# An antibody Fv against an anti-sigma factor antagonist

The site on this anti-sigma factor antagonist from an Omnitrophica bacterium poses a mixed chemical problem: a binder must cover exposed tyrosine and leucine side chains while accommodating the glutamates and arginines around them. All structures and binding effects described here are computed, and none is measured.

Target: MWKKFELDTTSIKAGETPIQKVRISGYLDSSTFPQLQEHLNNLMKQGNLHYLLDLEDLDYISSAGLGVLMGILREVREKDGDLKIVNMSEKIERVFYLLGFSRLMKVYASEEEALESFQNPEKSEEEQPEDRF

Starting Fv: VH: EVQLQESGPSLVKPSQTLSLTCSVTGDSITLDLWSWIRKFPGNKLEYMGYIYGNGRTYYHPSLKSRISITRDTSKNQYYLQLNSVTTEDTATYYCASGDFSVWGAGTTVTVSS VL: DIVLTQSPATLSVTPGDSVSLSCRASQSVMERFHWYQQKSHESPRLLIKYATTRASGIPSRFSGSGSGTDFTLSINSVETEDFGMYFCQQLFDRLFTFGGGTKLEIK

In silico complex, binder last:
């Protein structure tokens, strides 16, 4: 049984860069995506540019959810911000690949790595290395 | 436009190793999850396993002792090896993209002495 | 393990008929569920992804419905090119289990 859907937002910094960290609990499907989209839209209207989605407590995401996240990511990047995802379970990471989201953003090993990438954006997506291969 | 094509022998003797290649064009294999599937006589489909773009693999538990999936990013190919085959491994083998939208044409492998 | 049971095993119809194919999962797979068509000597063709979304290039006479455990593939006004095997697949866990198939054949 999945956790109850909840959003918990805290303001943090990566160096001097303000980051809105949003923990998403439970599930992202057609019944819950409007709440996430409205929440992130309100944060953007307040002038926030940088977002960290913490998925540690996320049990499920639908294909419609990927579409909403892709739209939000595109919108944030058009405003010269960025949105990053951390703390995916192995199950959610598999879905991330299956739904093609890996083609849009790097999978970070830790929250600390993701936070550092807000300070050094040019070394993230185009430098996905062929390590160990 | 993404295309996948299997290649390898059509006949393998029992106890030998089955080796197949999937050649991918129109996409980089580093960006997706890539699958092997087989169809037995009688129209039963079996998922065999996958390899991520970063080289990590998953194998169906029933095959774990005999299966290996690898890749060569410079050739944009990934590979299936199935050891110690028996006649029960006779099947048509397919490679497929991570969202299963693109499949190879399939290659039929008969295991017979 | 998740088991997918397709019914009926064989469905005999005349072109122009409308039909529904059933697939039942032994536990909820949410919408992590695909439908495929496979004609003789061809590879599987993805028809419906994530229970309800038609794959690129698939005619509108194909539609999918359901979530959780009970899924239906509907074909409105079957055409002669539609005869063949139909498979369901769950993508909820990494076993990616397929159903046993339904054969759609001409009456």
């Amino acid at each position: 049984m999945w956790k109850k859907f909840e959003l918990d937002t805290t303001s943090i910094k990566a160096g001097e860069t303000p980051i809105q960290k949003v923990r998403i609990s439970g599930y992202l499907d057609s019944s819950t995506f409007p709440q996430l989209q409205e929440h992130l839209n309100n944060l953007m209207k307040q002038g926030n540019l940088h977002y960290l989605l913490d998925l540690e407590d996320l049990d499920y995401i639908s294909s419609a959810g990927l579409g909403v996240l892709m739209g939000i990511l595109r919108e944030v990047r058009e405003k010269d911000g960025d949105l990053k995802i951390v703390n995916m379970s192995e199950k959610i990471e598999r879905v991330f690949y299956l739904l093609g989201f890996s083609r849009l953003m790097k999978v970070y090993a830790s929250e600390e790595e993701a936070l550092e990438s807000f300070q050094n954006p040019e070394k993230s997506e185009e430098e996905q290395p062929e390590d160990r291969f | 436009e993404v295309q996948l094509q299997e290649s390898g022998p059509s006949l393998v003797k029992p106890s030998q190793t089955l080796s197949l290649t999937c050649s991918v064009t129109g996409d980089s294999i580093t960006l997706d999850l890539w699958s092997w599937i087989r169809k037995f006589p009688g129209n039963k489909l079996e998922y065999m396993g996958y390899i991520y773009g970063n080289g990590r693999t998953y194998y169906h538990p029933s095959l774990k002792s005999r299966i290996s999936i690898t890749r060569d990013t410079s050739k944009n190919q990934y590979y299936l090896q199935l050891n110690s085959v028996t006649t029960e491994d006779t099947a048509t083998y397919y490679c497929a993209s991570g969202d299963f939208s693109v499949w190879g044409a399939g290659t039929t492998v008969t295991v017979s002495s | 393990d998740i088991v997918l049971t397709q019914s009926p095993a064989t469905l005999s119809v005349t072109p122009g008929d409308s039909v529904s194919l059933s697939c039942r999962a032994s536990q909820s797979v949410m919408e992590r569920f695909h439908w495929y068509q496979q004609k003789s000597h061809e590879s599987p063709r993805l028809l419906i992804k994530y229970a309800t979304t038609r794959a690129s290039g698939i005619p509108s006479r194909f539609s999918g419905s359901g979530s959780g455990t009970d899924f239906t593939l509907s074909i409105n006004s079957v055409e002669t090119e539609d005869f063949g095997m139909y498979f369901c697949q769950q993508l909820f866990d990494r076993l990616f289990t397929f159903g046993g198939g339904t054969k759609l054949e001409i009456k």

Binder residues carry HC or LC, for heavy or light chain, and unprefixed residues belong to the target. Numbering is sequential along each chain. Each variant is built on, and compared with, the best design so far, called the reference.

## The CDRs around the Tyr97 helix

HC Leu33 to Pro and HC Asp99 to Ser alter two residues that graze Leu98, the former also Arg94. This variant is predicted to bind far more weakly than the reference. No reliable pose emerges, but proline may distort CDR-H1.

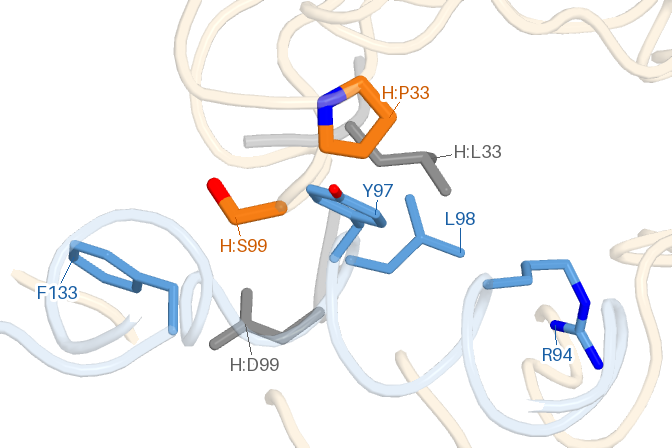
HC Leu33 to Pro and HC Asp99 to Ser near Arg94 and Leu98, with old side chains gray, new ones orange and target residues blue. These views use one predicted model apiece and draw its polar contacts as dashes; the discussion ignores those that don't recur across predictions.

HC Tyr50 to Lys and LC Arg94 to Lys replace two residues lying against target Arg94, the latter also salt-bridged to Glu90. Introducing them lowers predicted affinity. The new contacts are uncertain; lysine replacing tyrosine beside an arginine could trade packing for repulsion.

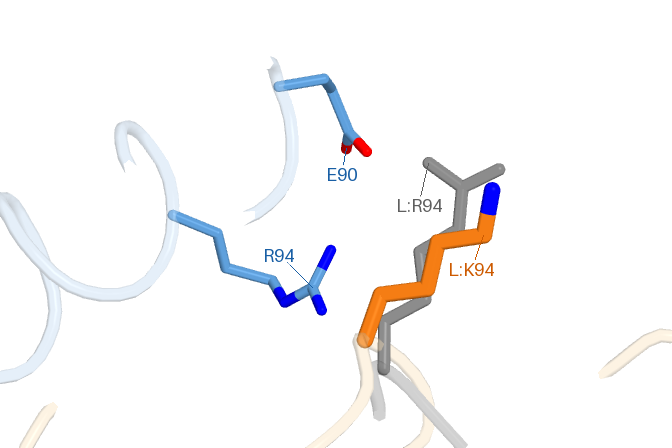
LC Arg94 to Lys, overlaid on the earlier pose beside target Glu90 and Arg94.

HC Gly53 to Leu adds a side chain where there is no steady target contact. Modelled affinity is greatly diminished. Although the pose is unresolved, CDR-H2 may need glycine's small size or backbone freedom.

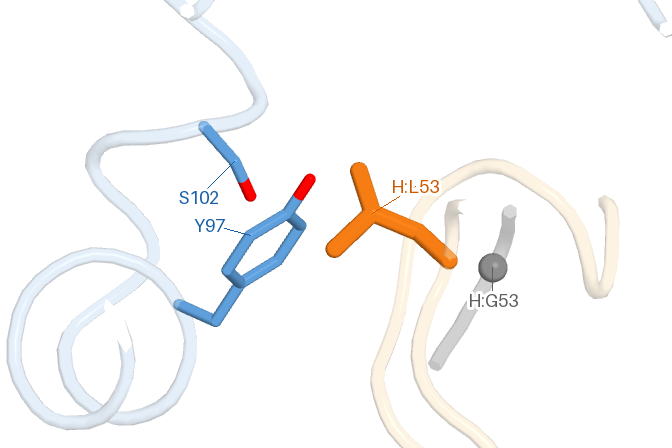
HC Gly53 to Leu, overlaid on the earlier pose near Tyr97 and Ser102.

HC Leu31 to Tyr accompanies LC Met30 to Trp. The leucine rests on Arg103 and makes a backbone hydrogen bond to Ser102, while the methionine has no stable partner. Following these edits, the binder is expected to bind less tightly. Either ring could crowd the interface, but no dependable structure shows it.

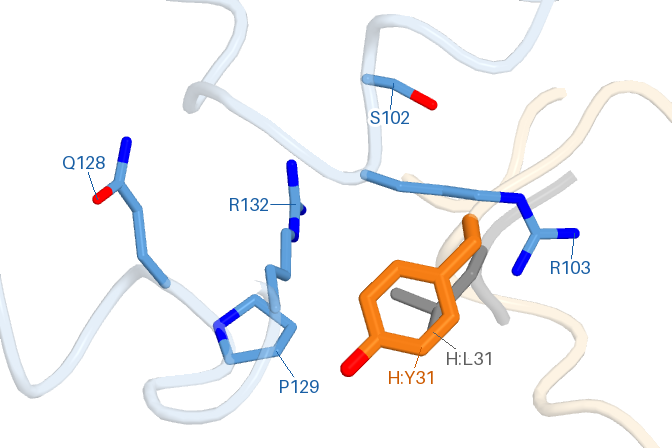
HC Leu31 to Tyr near Ser102 and Arg103.

HC Leu33 to Phe and HC Tyr52 to Lys change, respectively, a light contact with Arg94 and Leu98 and packing against Tyr97. The variant is predicted to show much weaker binding. Its placement is uncertain, and both added bulk and a charge against Tyr97 are plausible causes.

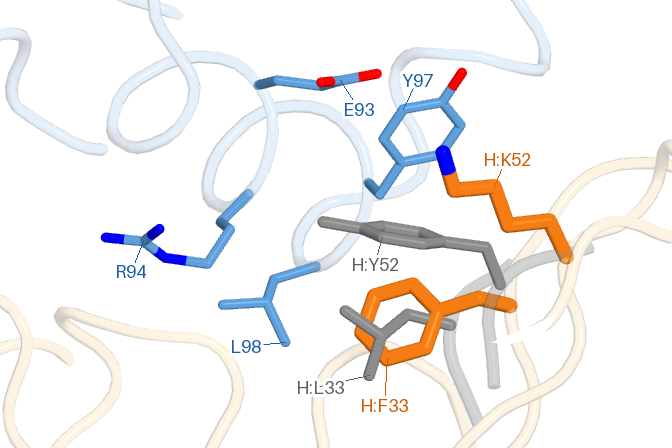
HC Leu33 to Phe and HC Tyr52 to Lys near Glu93, Arg94, Tyr97 and Leu98.

HC Asn54 to Ile replaces a residue that brushes Tyr97, and LC Glu31 to Trp one without steady contact. Together they lower computed affinity. No clear pose results, though these positions may suit polar groups that can remain hydrated.

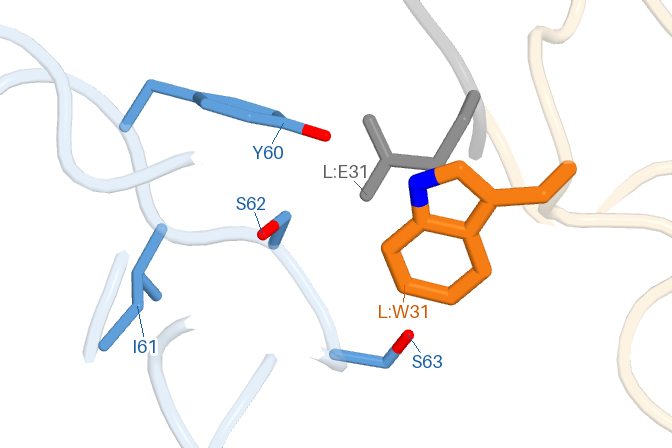
LC Glu31 to Trp beside Tyr60, Ile61, Ser62 and Ser63.

HC Tyr52 to Ile and HC Arg56 to Lys alter the packing on Tyr97 and a salt bridge to Glu93. Predicted affinity improves, and this variant becomes the reference. HC Ile52 lies against both Glu93 and Tyr97, and HC Lys56 keeps the bridge. A compact hydrophobic group may fit the helix better than a ring, although neither edit is tested alone.

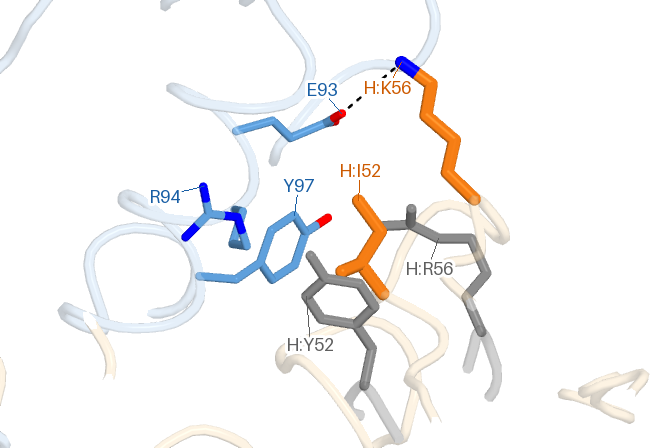
HC Tyr52 to Ile and HC Arg56 to Lys near Glu93, Arg94 and Tyr97.

## The surroundings of Leu98

HC Gly98 to Leu enlarges a residue that just reaches target Leu98. Following this edit, the binder is predicted to bind far less tightly. The complex cannot be placed reliably; there is probably little room for a side chain here.

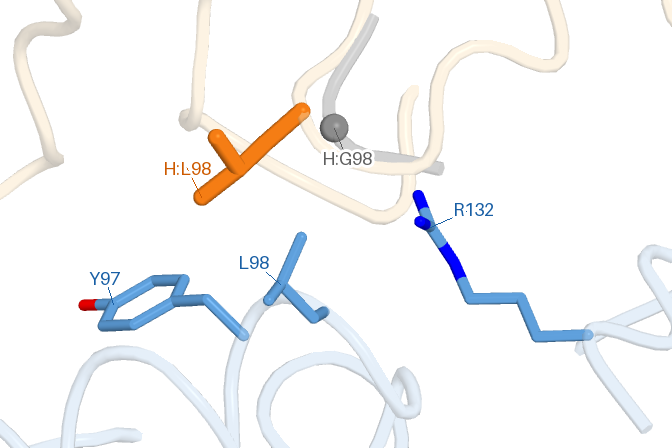
HC Gly98 to Leu, overlaid on the earlier pose near target Tyr97 and Leu98.

HC Leu33 to Ile reshapes a residue now packed against Leu98, while LC Tyr50 to Arg replaces one skimming Leu98 and Leu99. The variant is expected to bind much more weakly. Its contacts are unresolved, but branching near the backbone or a charge beside two leucines could be responsible.

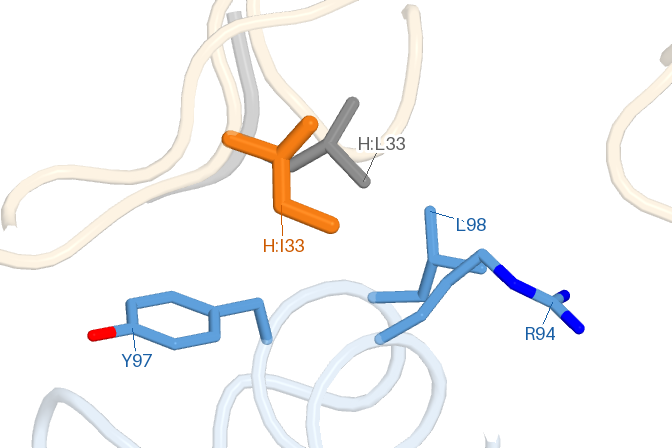
HC Leu33 to Ile, overlaid on the earlier pose near Arg94, Tyr97 and Leu98.

## The charged flanks at Glu90 and Arg103

LC Arg94 to Val removes a side chain that pairs with Glu90 and packs against both it and target Arg94. The edit leaves predicted affinity about the same and is not carried forward. Valine still touches target Arg94, and LC Leu91 takes over from LC Phe96 on Leu98. The salt bridge apparently contributes little net benefit.

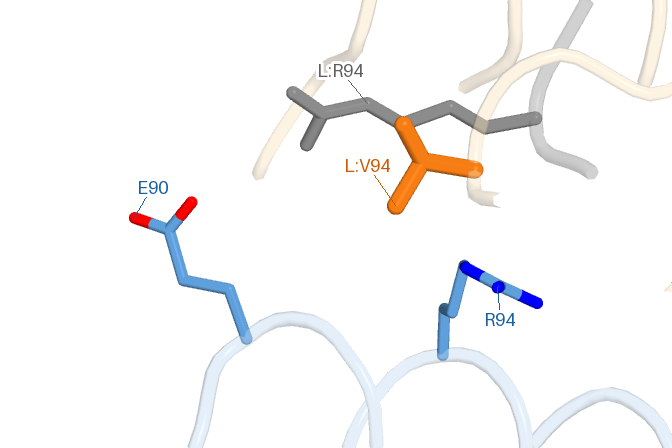
LC Arg94 to Val beside target Glu90 and Arg94.

HC Asp32 to Asn neutralizes a residue that packs and forms a salt bridge with Arg103. Modelled affinity is roughly retained, and the reference stands. Asparagine only grazes Tyr97 and Arg103, suggesting that this bridge is also dispensable, perhaps because water competes for both charges.

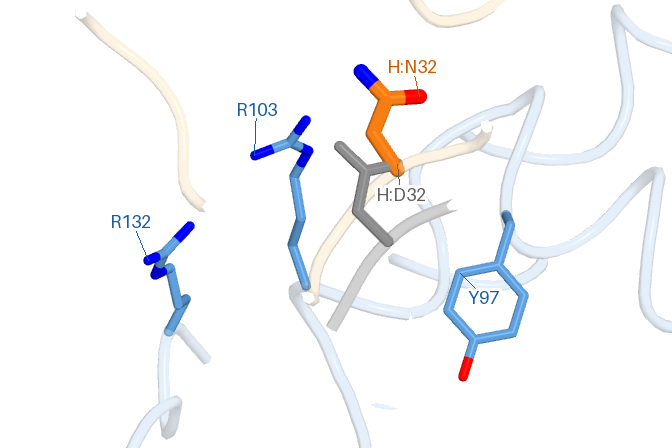
HC Asp32 to Asn near Tyr97 and Arg103.

HC Asp32 to Phe replaces the same Arg103 partner with an aromatic ring. After this edit, the binder is expected to hold the target far less tightly. No trustworthy pose is available, but since asparagine is tolerated, bulk is a likelier cause than lost charge.

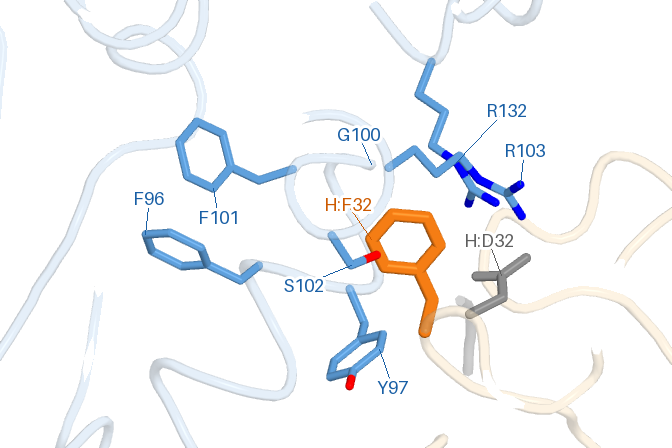
HC Asp32 to Phe, overlaid on the earlier pose near Tyr97, Ser102 and Arg103.

HC Leu31 to Trp and HC Asp99 to Lys change the residue whose backbone bonds to Ser102 and one lightly touching Leu98. The variant is predicted to show far weaker binding. With the geometry uncertain, the large ring and the charge reversal both remain possible causes.

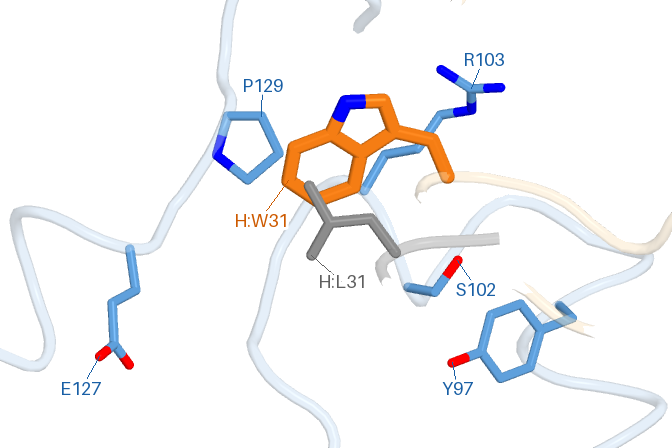
HC Leu31 to Trp near Tyr97, Ser102 and Arg103.

## The periphery and the rim of Tyr97

HC Ser101 to Arg alters a CDR-H3 position with no lasting target contact. Introducing it raises predicted affinity, and the variant becomes the reference. Arginine makes no steady contact either, so the contacts do not explain the gain. Long-range attraction to the target's acidic tail is one possibility.

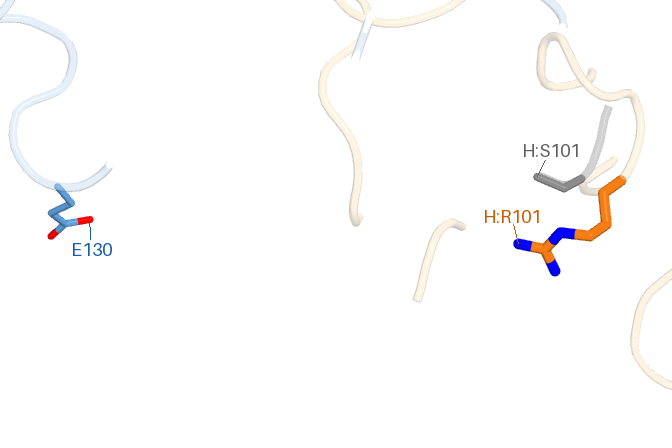
HC Ser101 to Arg, shown with Glu130.

HC Ile52 to Leu moves the branch point of a side chain resting on Tyr97. Computed affinity is essentially retained, and isoleucine stays. Leucine touches Glu93 and Tyr97, HC Asn54 gains packing and a backbone hydrogen bond with Tyr97, and HC Lys56 settles against Glu93. Either aliphatic shape seems adequate, with no evident benefit from the added contacts.

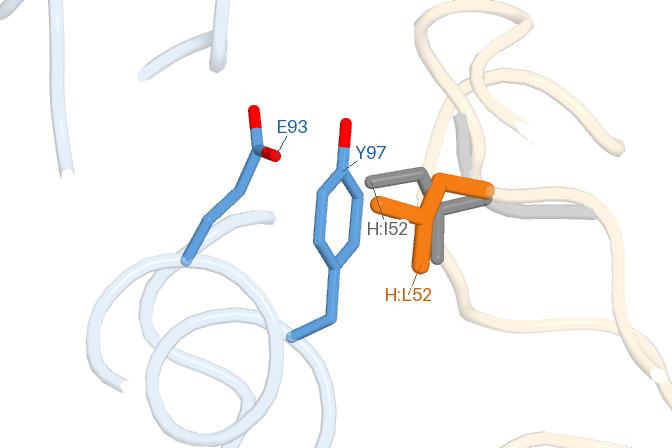
HC Ile52 to Leu near Glu93 and Tyr97, with the old binder overlaid on the new pose.

HC Asp32 to Ser replaces a salt-bridge partner of Arg103, and LC Arg32 to Met a residue that touches Val95 and hydrogen-bonds to the Ile61 backbone. Following both edits, the binder is predicted to bind more tightly and becomes the reference. Serine only brushes Tyr97, Ser102 and Arg103, and methionine only Tyr60 and Leu98. However, HC Leu33 and HC Asn54 now lie against Tyr97, and HC Asp99 forms a backbone-to-backbone hydrogen bond with Leu98. Smaller, neutral side chains may let the helix seat more closely, though their effects are not separated.

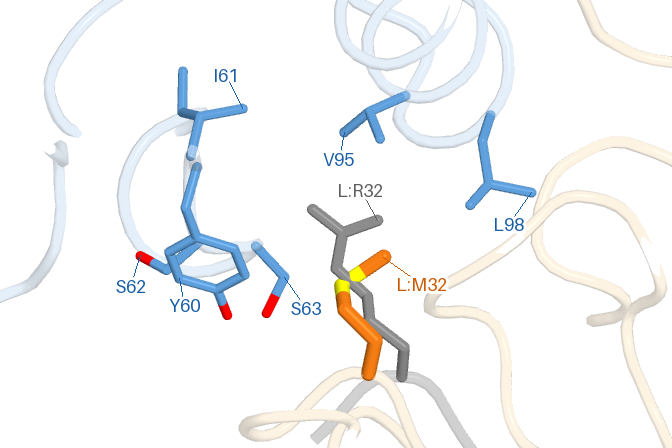
LC Arg32 to Met near Tyr60, Ile61, Val95 and Leu98.

## The whole interface

The best design carries HC Asp32 to Ser, HC Tyr52 to Ile, HC Arg56 to Lys, HC Ser101 to Arg and LC Arg32 to Met. Its predicted binding is far better than the starting design's, with moderate confidence in the modelled interface.

Final Fv: VH: EVQLQESGPSLVKPSQTLSLTCSVTGDSITLSLWSWIRKFPGNKLEYMGYIIGNGKTYYHPSLKSRISITRDTSKNQYYLQLNSVTTEDTATYYCASGDFRVWGAGTTVTVSS VL: DIVLTQSPATLSVTPGDSVSLSCRASQSVMEMFHWYQQKSHESPRLLIKYATTRASGIPSRFSGSGSGTDFTLSINSVETEDFGMYFCQQLFDRLFTFGGGTKLEIK

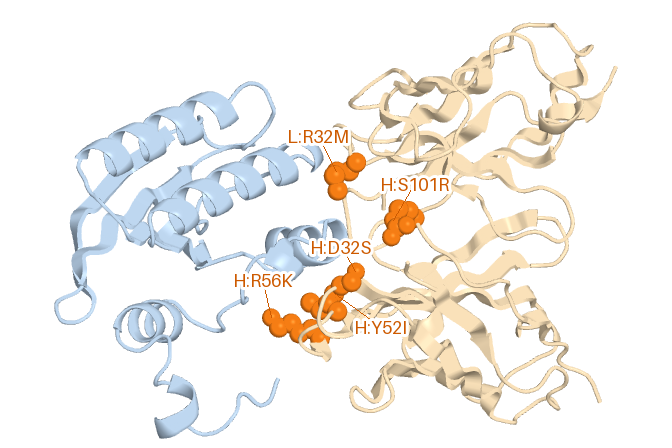
The final complex, with the target pale blue, the binder pale orange and the changed side chains as orange spheres.

The predictions favor hydrophobic cover for the Tyr97 helix. HC Leu33 spans Arg94, Tyr97 and Leu98, while isoleucine or leucine suits HC position 52. LC Leu91 and LC Phe96 cover Leu98, HC Tyr50 meets Arg94, and LC Tyr50 meets Leu99. Alongside, LC Met30 and LC Phe92 cover Trp2 and Tyr60.

Polar contacts frame this patch: backbone hydrogen bonds join HC Leu31 to Ser102 and HC Asp99 to Leu98, and salt bridges join HC Lys56 to Glu93 and HC Asp27 to Arg103. The bridges from LC position 94 and HC position 32 appear optional.

The predictions also favor a small polar residue at HC position 32, arginine at HC position 101, and glycine at HC positions 53 and 98. They argue against bulk at HC positions 32, 53 and 98. Less certainly, because those edits come in pairs, they disfavor replacing HC Leu33, placing aromatic rings at HC position 31, and adding positive charge beside the hydrophobic patch.